Side-chain swaps in a minibinder against dihydrofolate reductase

The surface this binder covers on dihydrofolate reductase from Actinomycetes spans several strands and the helices and loops around them, mixing aromatic side chains with polar and charged ones. The binder is a helical protein of 71 residues. All structures here are models, and computation, not experiment, decides whether a swap strengthens binding, weakens it or leaves it alone.

Target sequence: MRRVINSTYISLDGVVHEPQNWTFGYRSEDAAQHAQDLLFGADAIIMGRRTYEVFADSWPKMSDETGMADRMNTLPKYVASDTLTDPSWNNTTVSKVGDFPGMLRGLKEQPGQDIVQYGFGPLTGVLLREGLLDEMQLWLHPLFCGSPAPSDLIAHHAPEAKFHLADVRRYDSGVIILHYQPI

Starting binder: MEEFKEEIRKMMKEAGPHLRKMLQGFLNYVSRLTDEELEELVAEYERRGKKSYRSVIMNIIQDIYPFVNND

Co-folded model of the target and the binder:
């Protein structure tokens, strides 16, 4: 079965929202390489409508030193949405939210590489509740964002779940990536 | 390094709403840096062969993953 892997930035105080506001100081070449390896190890991307709107607005306009923009723009992309019709971003398929778990199970049963989801939100909660997430990679950043709104926190979307710790990696910027697999 | 920040602002005028939000986050970040820190950040990417401020900016944005939203 193909693995569904989530990759999420998180602060020490549990913030997962608006990472452009707090993550730029924690870049490093080794962490960037991990992200590149994750994307090049995947052959499908899954997302909700909000992520689609952000990615479709940005990735077609990105420079392409590493091939990541080309990869993002060409891979099959699967969007969970009841409202998105006729998406213009290359190689995009939309499924109704209620149909998305069944569609994803079908993808997982086909031969292929990993299926990747970026960021933590409502779709991630669905994946956990449906037993469809195989690994969550939490990029723990060494800061408190301070006084977050409840909706900024991973707890806002996370159902009750337990995890096995499969790996821990430390990166030059002080970021730690925690590899958690749902039990 | 006011010229670098001005290039970010120019790119923001050209960007759609979501890329603009990302560029605004980057502008806020670099505005808190000293001139020396910003010079070193730019020099890091120039050593990778980037020839323009626009190229540097786009590559730094790319290094932050597509985690700018909730699904």
């Amino acid at each position: 079965m193909r693995r569904v892997i989530n990759s999420t930035y998180i602060s020490l105080d549990g913030v997962v929202h608006e990472p452009q506001n707090w993550t730029f100081g924690y870049r490093s070449e080794d962490a960037a390489q991990h992200a590149q390896d994750l994307l090049f190890g995947a052959d499908a991307i899954i997302m909700g409508r909000r992520t689609y709107e952000v990615f479709a607005d940005s990735w077609p306009k990105m420079s392409d030193e590493t091939g990541m923009a080309d990869r993002m723009n060409t891979l099959p992309k699967y969007v969970a949405s009841d409202t998105l019709t006729d998406p213009s971003w290359n190689n995009t398929t939309v499924s109704k939210v209620g149909d998305f778990p069944g569609m994803l199970r079908g993808l997982k049963e086909q031969p292929g590489q990993d299926i990747v989801q970026y960021g933590f939100g409502p779709l991630t909660g669905v994946l956990l509740r449906e037993g469809l997430l195989d690994e969550m990679q939490l990029w723990l950043h060494p800061l408190f964002c301070g006084s977050p709104a409840p909706s900024d926190l991973i707890a806002h979307h996370a159902p009750e779940a337990k995890f096995h710790l499969a790996d821990v990696r430390r990166y030059d910027s002080g970021v730690i990536i925690l590899h958690y697999q749902p039990i | 390094m006011e010229e670098f920040k001005e290039e970010i602002r120019k790119m923001m005028k050209e960007a759609g709403p979501h890329l603009r939000k990302m560029l605004q986050g980057f502008l806020n970040y670099v505005s808190r840096l000293t001139d020396e820190e910003l010079e070193e950040l730019v020099a890091e990417y120039e050593r990778r062969g980037k020839k323009s401020y626009r190229s540097v900016i786009m590559n730094i944005i790319q290094d932050i993953y597509p985690f700018v939203n909730n699904d």

Each trial alters the current lead, the best design so far, which at first is the starting binder. Swaps always refer to binder positions.

Q: Binder Y29, in helix 2, rests against target F24 and G25, while binder K50, in a loop, forms a salt bridge with target E65. What do Y29A and K50T do together?

A: They are predicted to destabilize the complex greatly. The alanine keeps target F24 but loses G25, the threonine hydrogen-bonds to target E65, and binder I61 slips off target F24. Losing the aromatic ring probably loosens this patch, though the swaps are not tested separately.

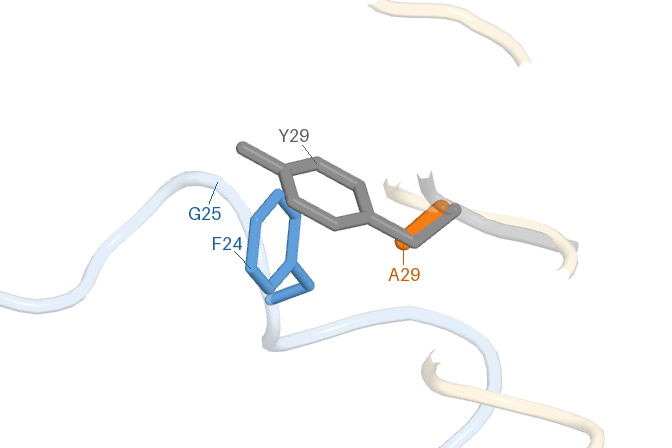
Y29A beside target F24 and G25, with the old side chain gray, the new one orange and target residues blue. Throughout, dashed lines are the polar contacts of just the one model drawn; the discussion ignores those that don't recur across predictions.

Q: Binder L19 lies against target S58 and makes a backbone hydrogen bond to target D57. Binder P66, in helix 4, meets target W59 and Y118. How do L19E and P66F fare?

A: The score is essentially unchanged, so the current lead stays. The glutamate pairs with target K61 but sits near the like charge of target D57, effects that may cancel. The phenylalanine keeps target Y118 and loses W59.

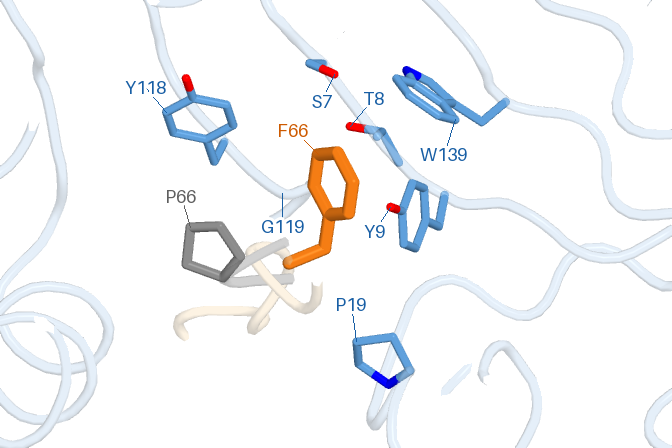
P66F, with the old binder laid onto the new pose, near target Y9, Y118 and W139.

Q: Binder Y29 covers target F24 and G25. Binder Q62, in helix 4, touches target W59 and M62 and hydrogen-bonds to the backbone of target S63. What follows from Y29M with Q62H?

A: This variant is far inferior by the score. Its placement on the target is too uncertain for contacts to explain why. Both trials that remove binder Y29 fare badly, which suggests that the ring matters without proving it.

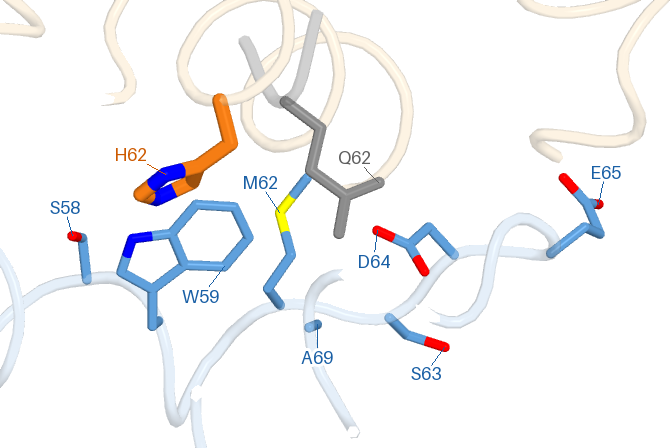
Q62H near target W59, M62 and S63.

Q: In helix 4, binder D63 only grazes target Y9, R27 and A32, while binder F67 lies on the target's strands at S7, T8, Y9 and Y118. What comes of D63F and F67L?

A: The pair ties with the current lead and is set aside. The leucine loses the strand packing, while the new phenylalanine reaches target A32 and its backbone hydrogen-bonds to target Y9. The gain may offset the loss.

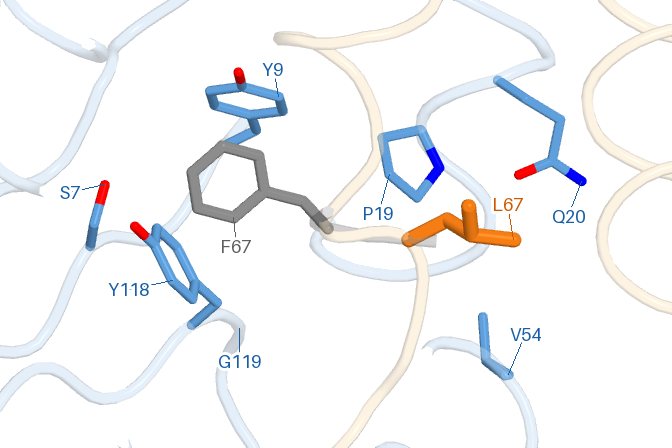
F67L near target S7, Y9, P19 and Y118.

Q: Binder K50 pairs with target E65, and binder P66 sits against target W59 and Y118. What happens with K50G and P66Y?

A: Predicted stability hardly moves, and neither swap is kept. Both new residues make only glancing contact, but binder S55 and N59 now hydrogen-bond to target E65, perhaps standing in for the salt bridge.

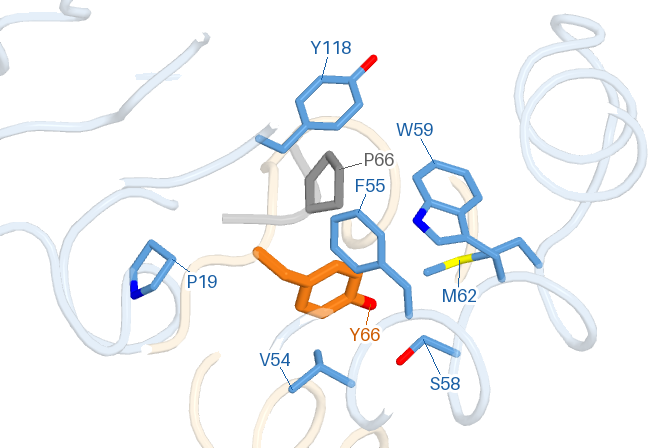
P66Y near target P19, F55, W59 and Y118.

Q: Binder I60, in helix 4, leans on target F24, and binder F67 covers the strands around target S7. Where do I60V and F67N leave the design?

A: About level by the score, so the current lead holds. The valine touches target F24 and R27. The asparagine hydrogen-bonds to target S7 and stays against Y9 but gives up T8 and Y118, apparently trading packing for a polar bond.

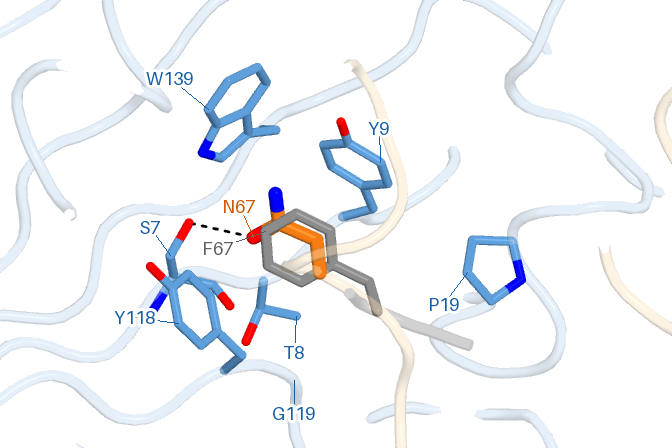
F67N near target S7, T8, Y9 and Y118.

Q: The ring of binder F67 contacts target S7, T8, Y9 and Y118. What does F67H do alone?

A: It is predicted to stabilize the complex and enters the current lead. Histidine retains those contacts and adds a hydrogen bond to target S7. It probably succeeds by combining a flat ring, like phenylalanine's, with polarity, like asparagine's. Elsewhere, binder S55 gains a hydrogen bond to target E65, while binder H18 and L19 lose their backbone bonds to target D57.

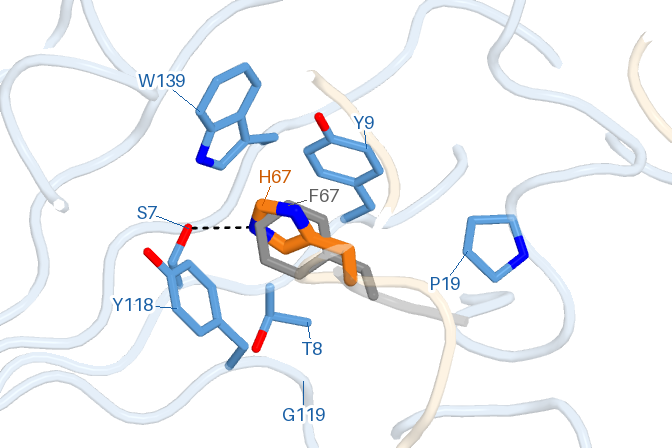
F67H near target S7, T8, Y9 and Y118.

Q: Binder N59, in helix 4, just brushes target E65 and T66. What is the effect of N59R?

A: There is no appreciable change by the score, and the swap is dropped. The arginine forms a salt bridge with target E29 and touches T66, but binder S55 loses its bond to target E65. Salt bridges often yield little because both charges must shed water, which may apply here.

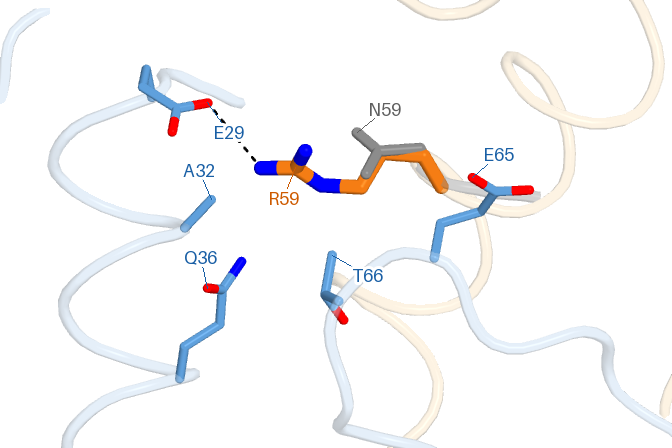
N59R near target E29, E65 and T66.

Q: Binder Q62 contacts target W59, M62 and the S63 backbone. Binder N69, in the tail, hydrogen-bonds to target T51 and touches V54. How does Q62V with N69G compare?

A: It is superior by the score, and both swaps carry forward. The valine nestles against target W59, D64 and M68, the glycine makes little contact, and binder I64 and V68 reach target P19. A compact nonpolar side chain may suit the tryptophan and methionine, and glycine may let the tail settle, but neither swap can be credited alone.

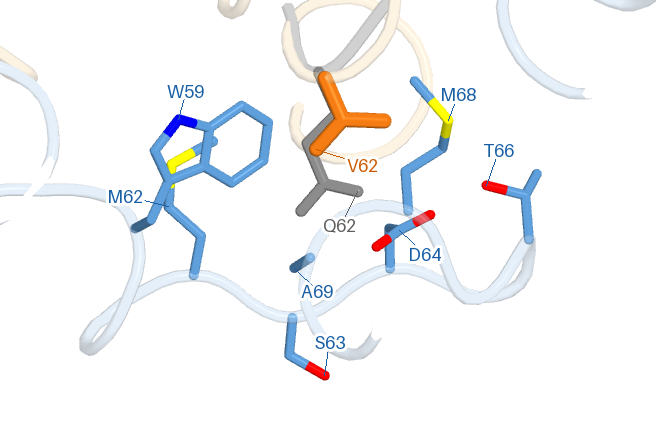
Q62V near target W59, M62, D64 and M68.

Q: Binder P17, in helix 2, scarcely reaches target D57, and binder D63 now makes a backbone hydrogen bond to target Y9. What about P17E and D63P?

A: The complex is predicted to be about as stable as before, leaving the current lead in place. The glutamate remains peripheral. The proline loses the bond to target Y9, while binder D71 gains a backbone bond to target Q117, possibly in compensation.

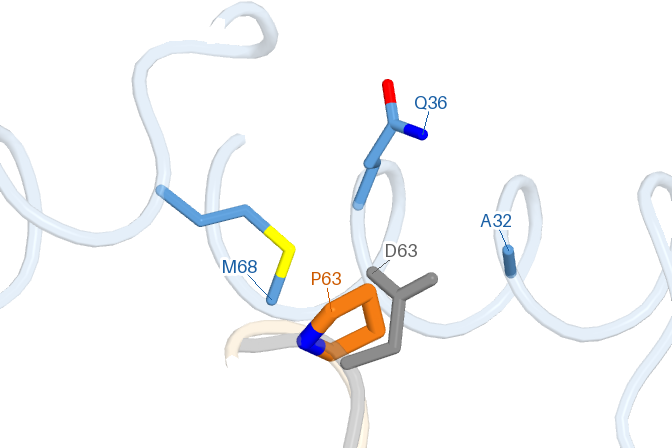
D63P near target A32, Q36 and M68.

Q: Binder H18, in helix 2, rests on target V54 and D57. What does H18Y bring?

A: A draw by the score, so histidine stays. Tyrosine keeps both contacts and extends to target E53, but that extra reach seems to count for little.

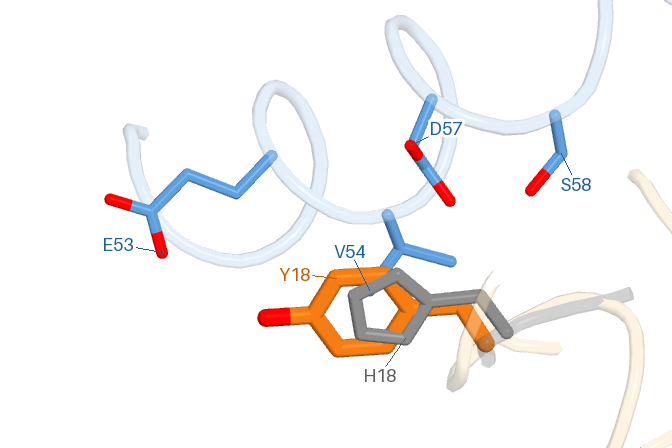
H18Y near target E53, V54, D57 and S58.

Q: Binder G25, in helix 2, skims target Q20 and F24, while binder P66 still meets target W59 and Y118. What results from G25N and P66Y?

A: The pair is predicted to destabilize the complex severely and is rejected. The asparagine touches target Q20 and hydrogen-bonds to N21, and the tyrosine contacts target A35, W59, M68 and Y118. However, binder N59, I60 and I64 each lose an interaction, so the added bulk may displace helix 4. P66Y is tolerated alongside K50G in the starting binder, which points to G25N or the changed surroundings.

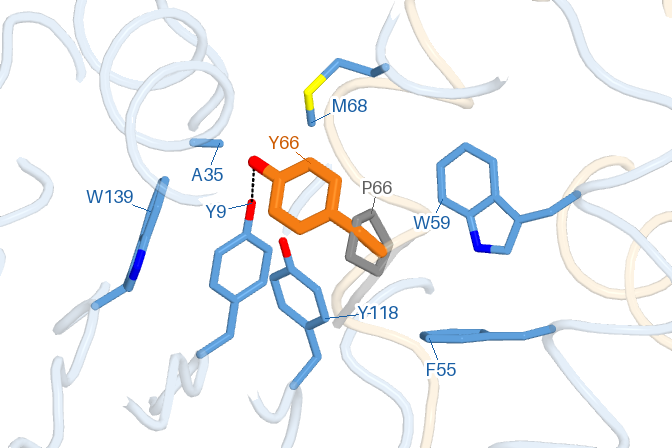
P66Y near target A35, W59, M68 and Y118.

Q: Binder D71, the last residue, hydrogen-bonds to the target backbone from G48 to T51 and, through its own backbone, to target L123 and T124. How does D71G fare?

A: It roughly matches the current lead by the score and is not adopted. The glycine backbone bonds to target G48, T51 and Y118, and binder N70 gains bonds to target T51 and G121. The tail appears able to find another grip.

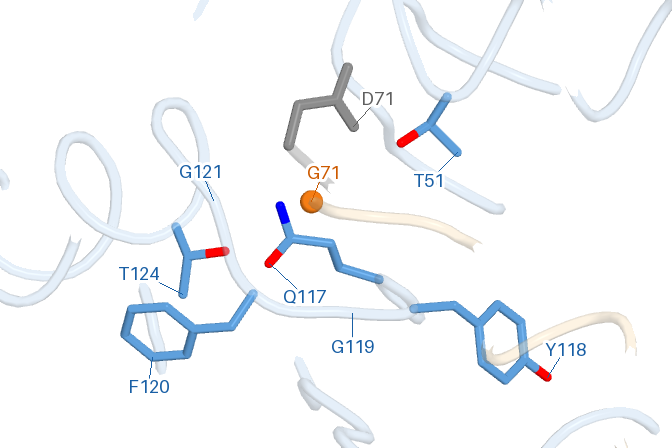
D71G near target T51, Y118, G121 and T124.

Q: Binder S55, in helix 4, hydrogen-bonds to target E65, and binder D71 holds target G48 to T51. What if S55R accompanies D71G?

A: Predicted stability is again preserved, and the current lead stands. The glycine repeats its backbone bonds, while the arginine hardly engages target E65 despite its opposite charge. The serine's bond therefore looks dispensable.

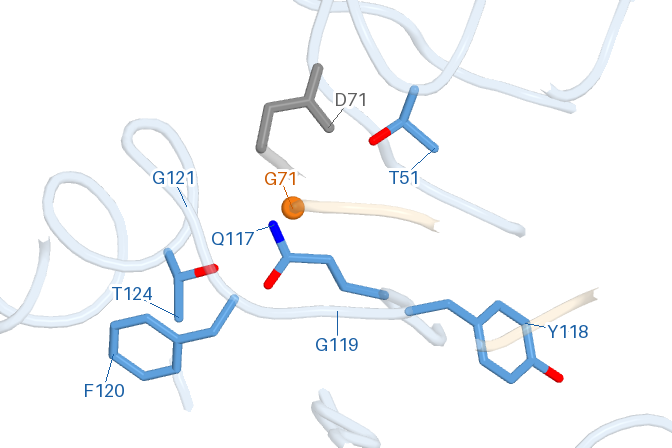
D71G, in the variant with S55R, near target T51, Y118 and G121.

Q: Binder K50 now has no lasting target contact. Binder Y65, in helix 4, touches target V54, S58, W59 and M62 and hydrogen-bonds to S58. What do K50A and Y65A do?

A: Together they are predicted to stabilize the complex, giving a new current lead. Binder A65 still meets target W59 and M62, and binder A50 only grazes target E65. Binder H18 and L19 regain their backbone bonds to target D57, although binder M22 loses its packing. Removing the tyrosine may let helix 2 reseat, but the two swaps are not separated.

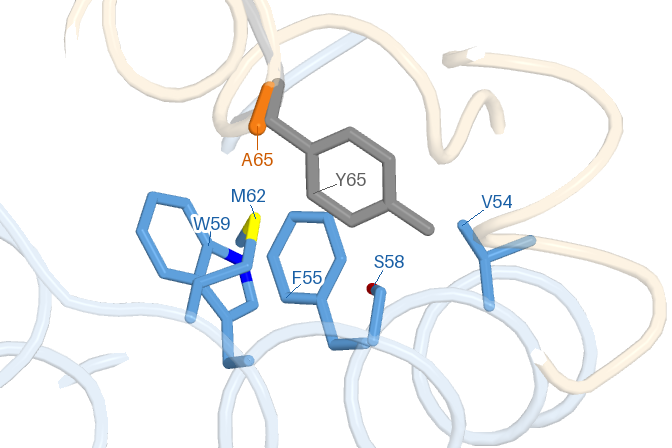
Y65A near target V54, S58, W59 and M62.

This last variant is the best overall. It carries K50A, Q62V, Y65A, F67H and N69G, is far superior to the start by the score, and has a confidently modelled interface.

Final binder: MEEFKEEIRKMMKEAGPHLRKMLQGFLNYVSRLTDEELEELVAEYERRGAKSYRSVIMNIIVDIAPHVGND

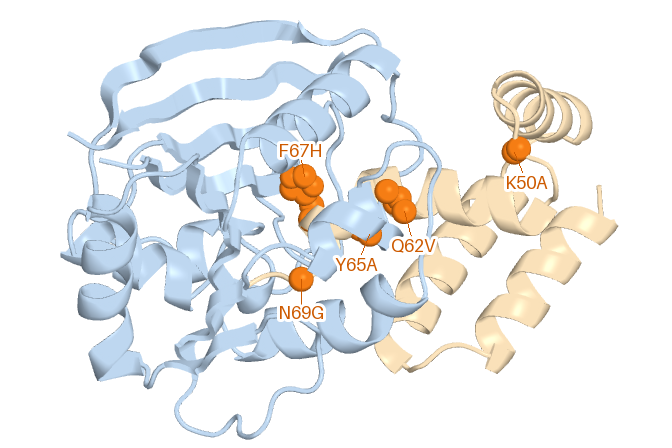
The whole final complex, with the target pale blue, the binder pale orange and side chains that differ from the start as orange spheres.

The predictions favor a binder whose helix 4 carries most of the interface. The clearest preference is a polar ring, histidine, at binder position 67, which covers the target's strands and hydrogen-bonds to target S7. Compact nonpolar residues at binder positions 62, 65 and 66 appear to suit the area around target W59, with glycine at binder position 69, though this evidence comes from paired swaps. Aromatic and aliphatic binder residues F26, Y29, I60, I61 and I64 surround target F24, while binder R48 and D63 offer opposite charges to target E29 and R27, respectively.

Binder positions 18, 55, 59 and 71 tolerate the swaps tried, with no predicted reward for extra charge or reach. Again on paired evidence, the predictions argue against removing the ring at binder position 29 or adding bulk at binder positions 25 and 66 together.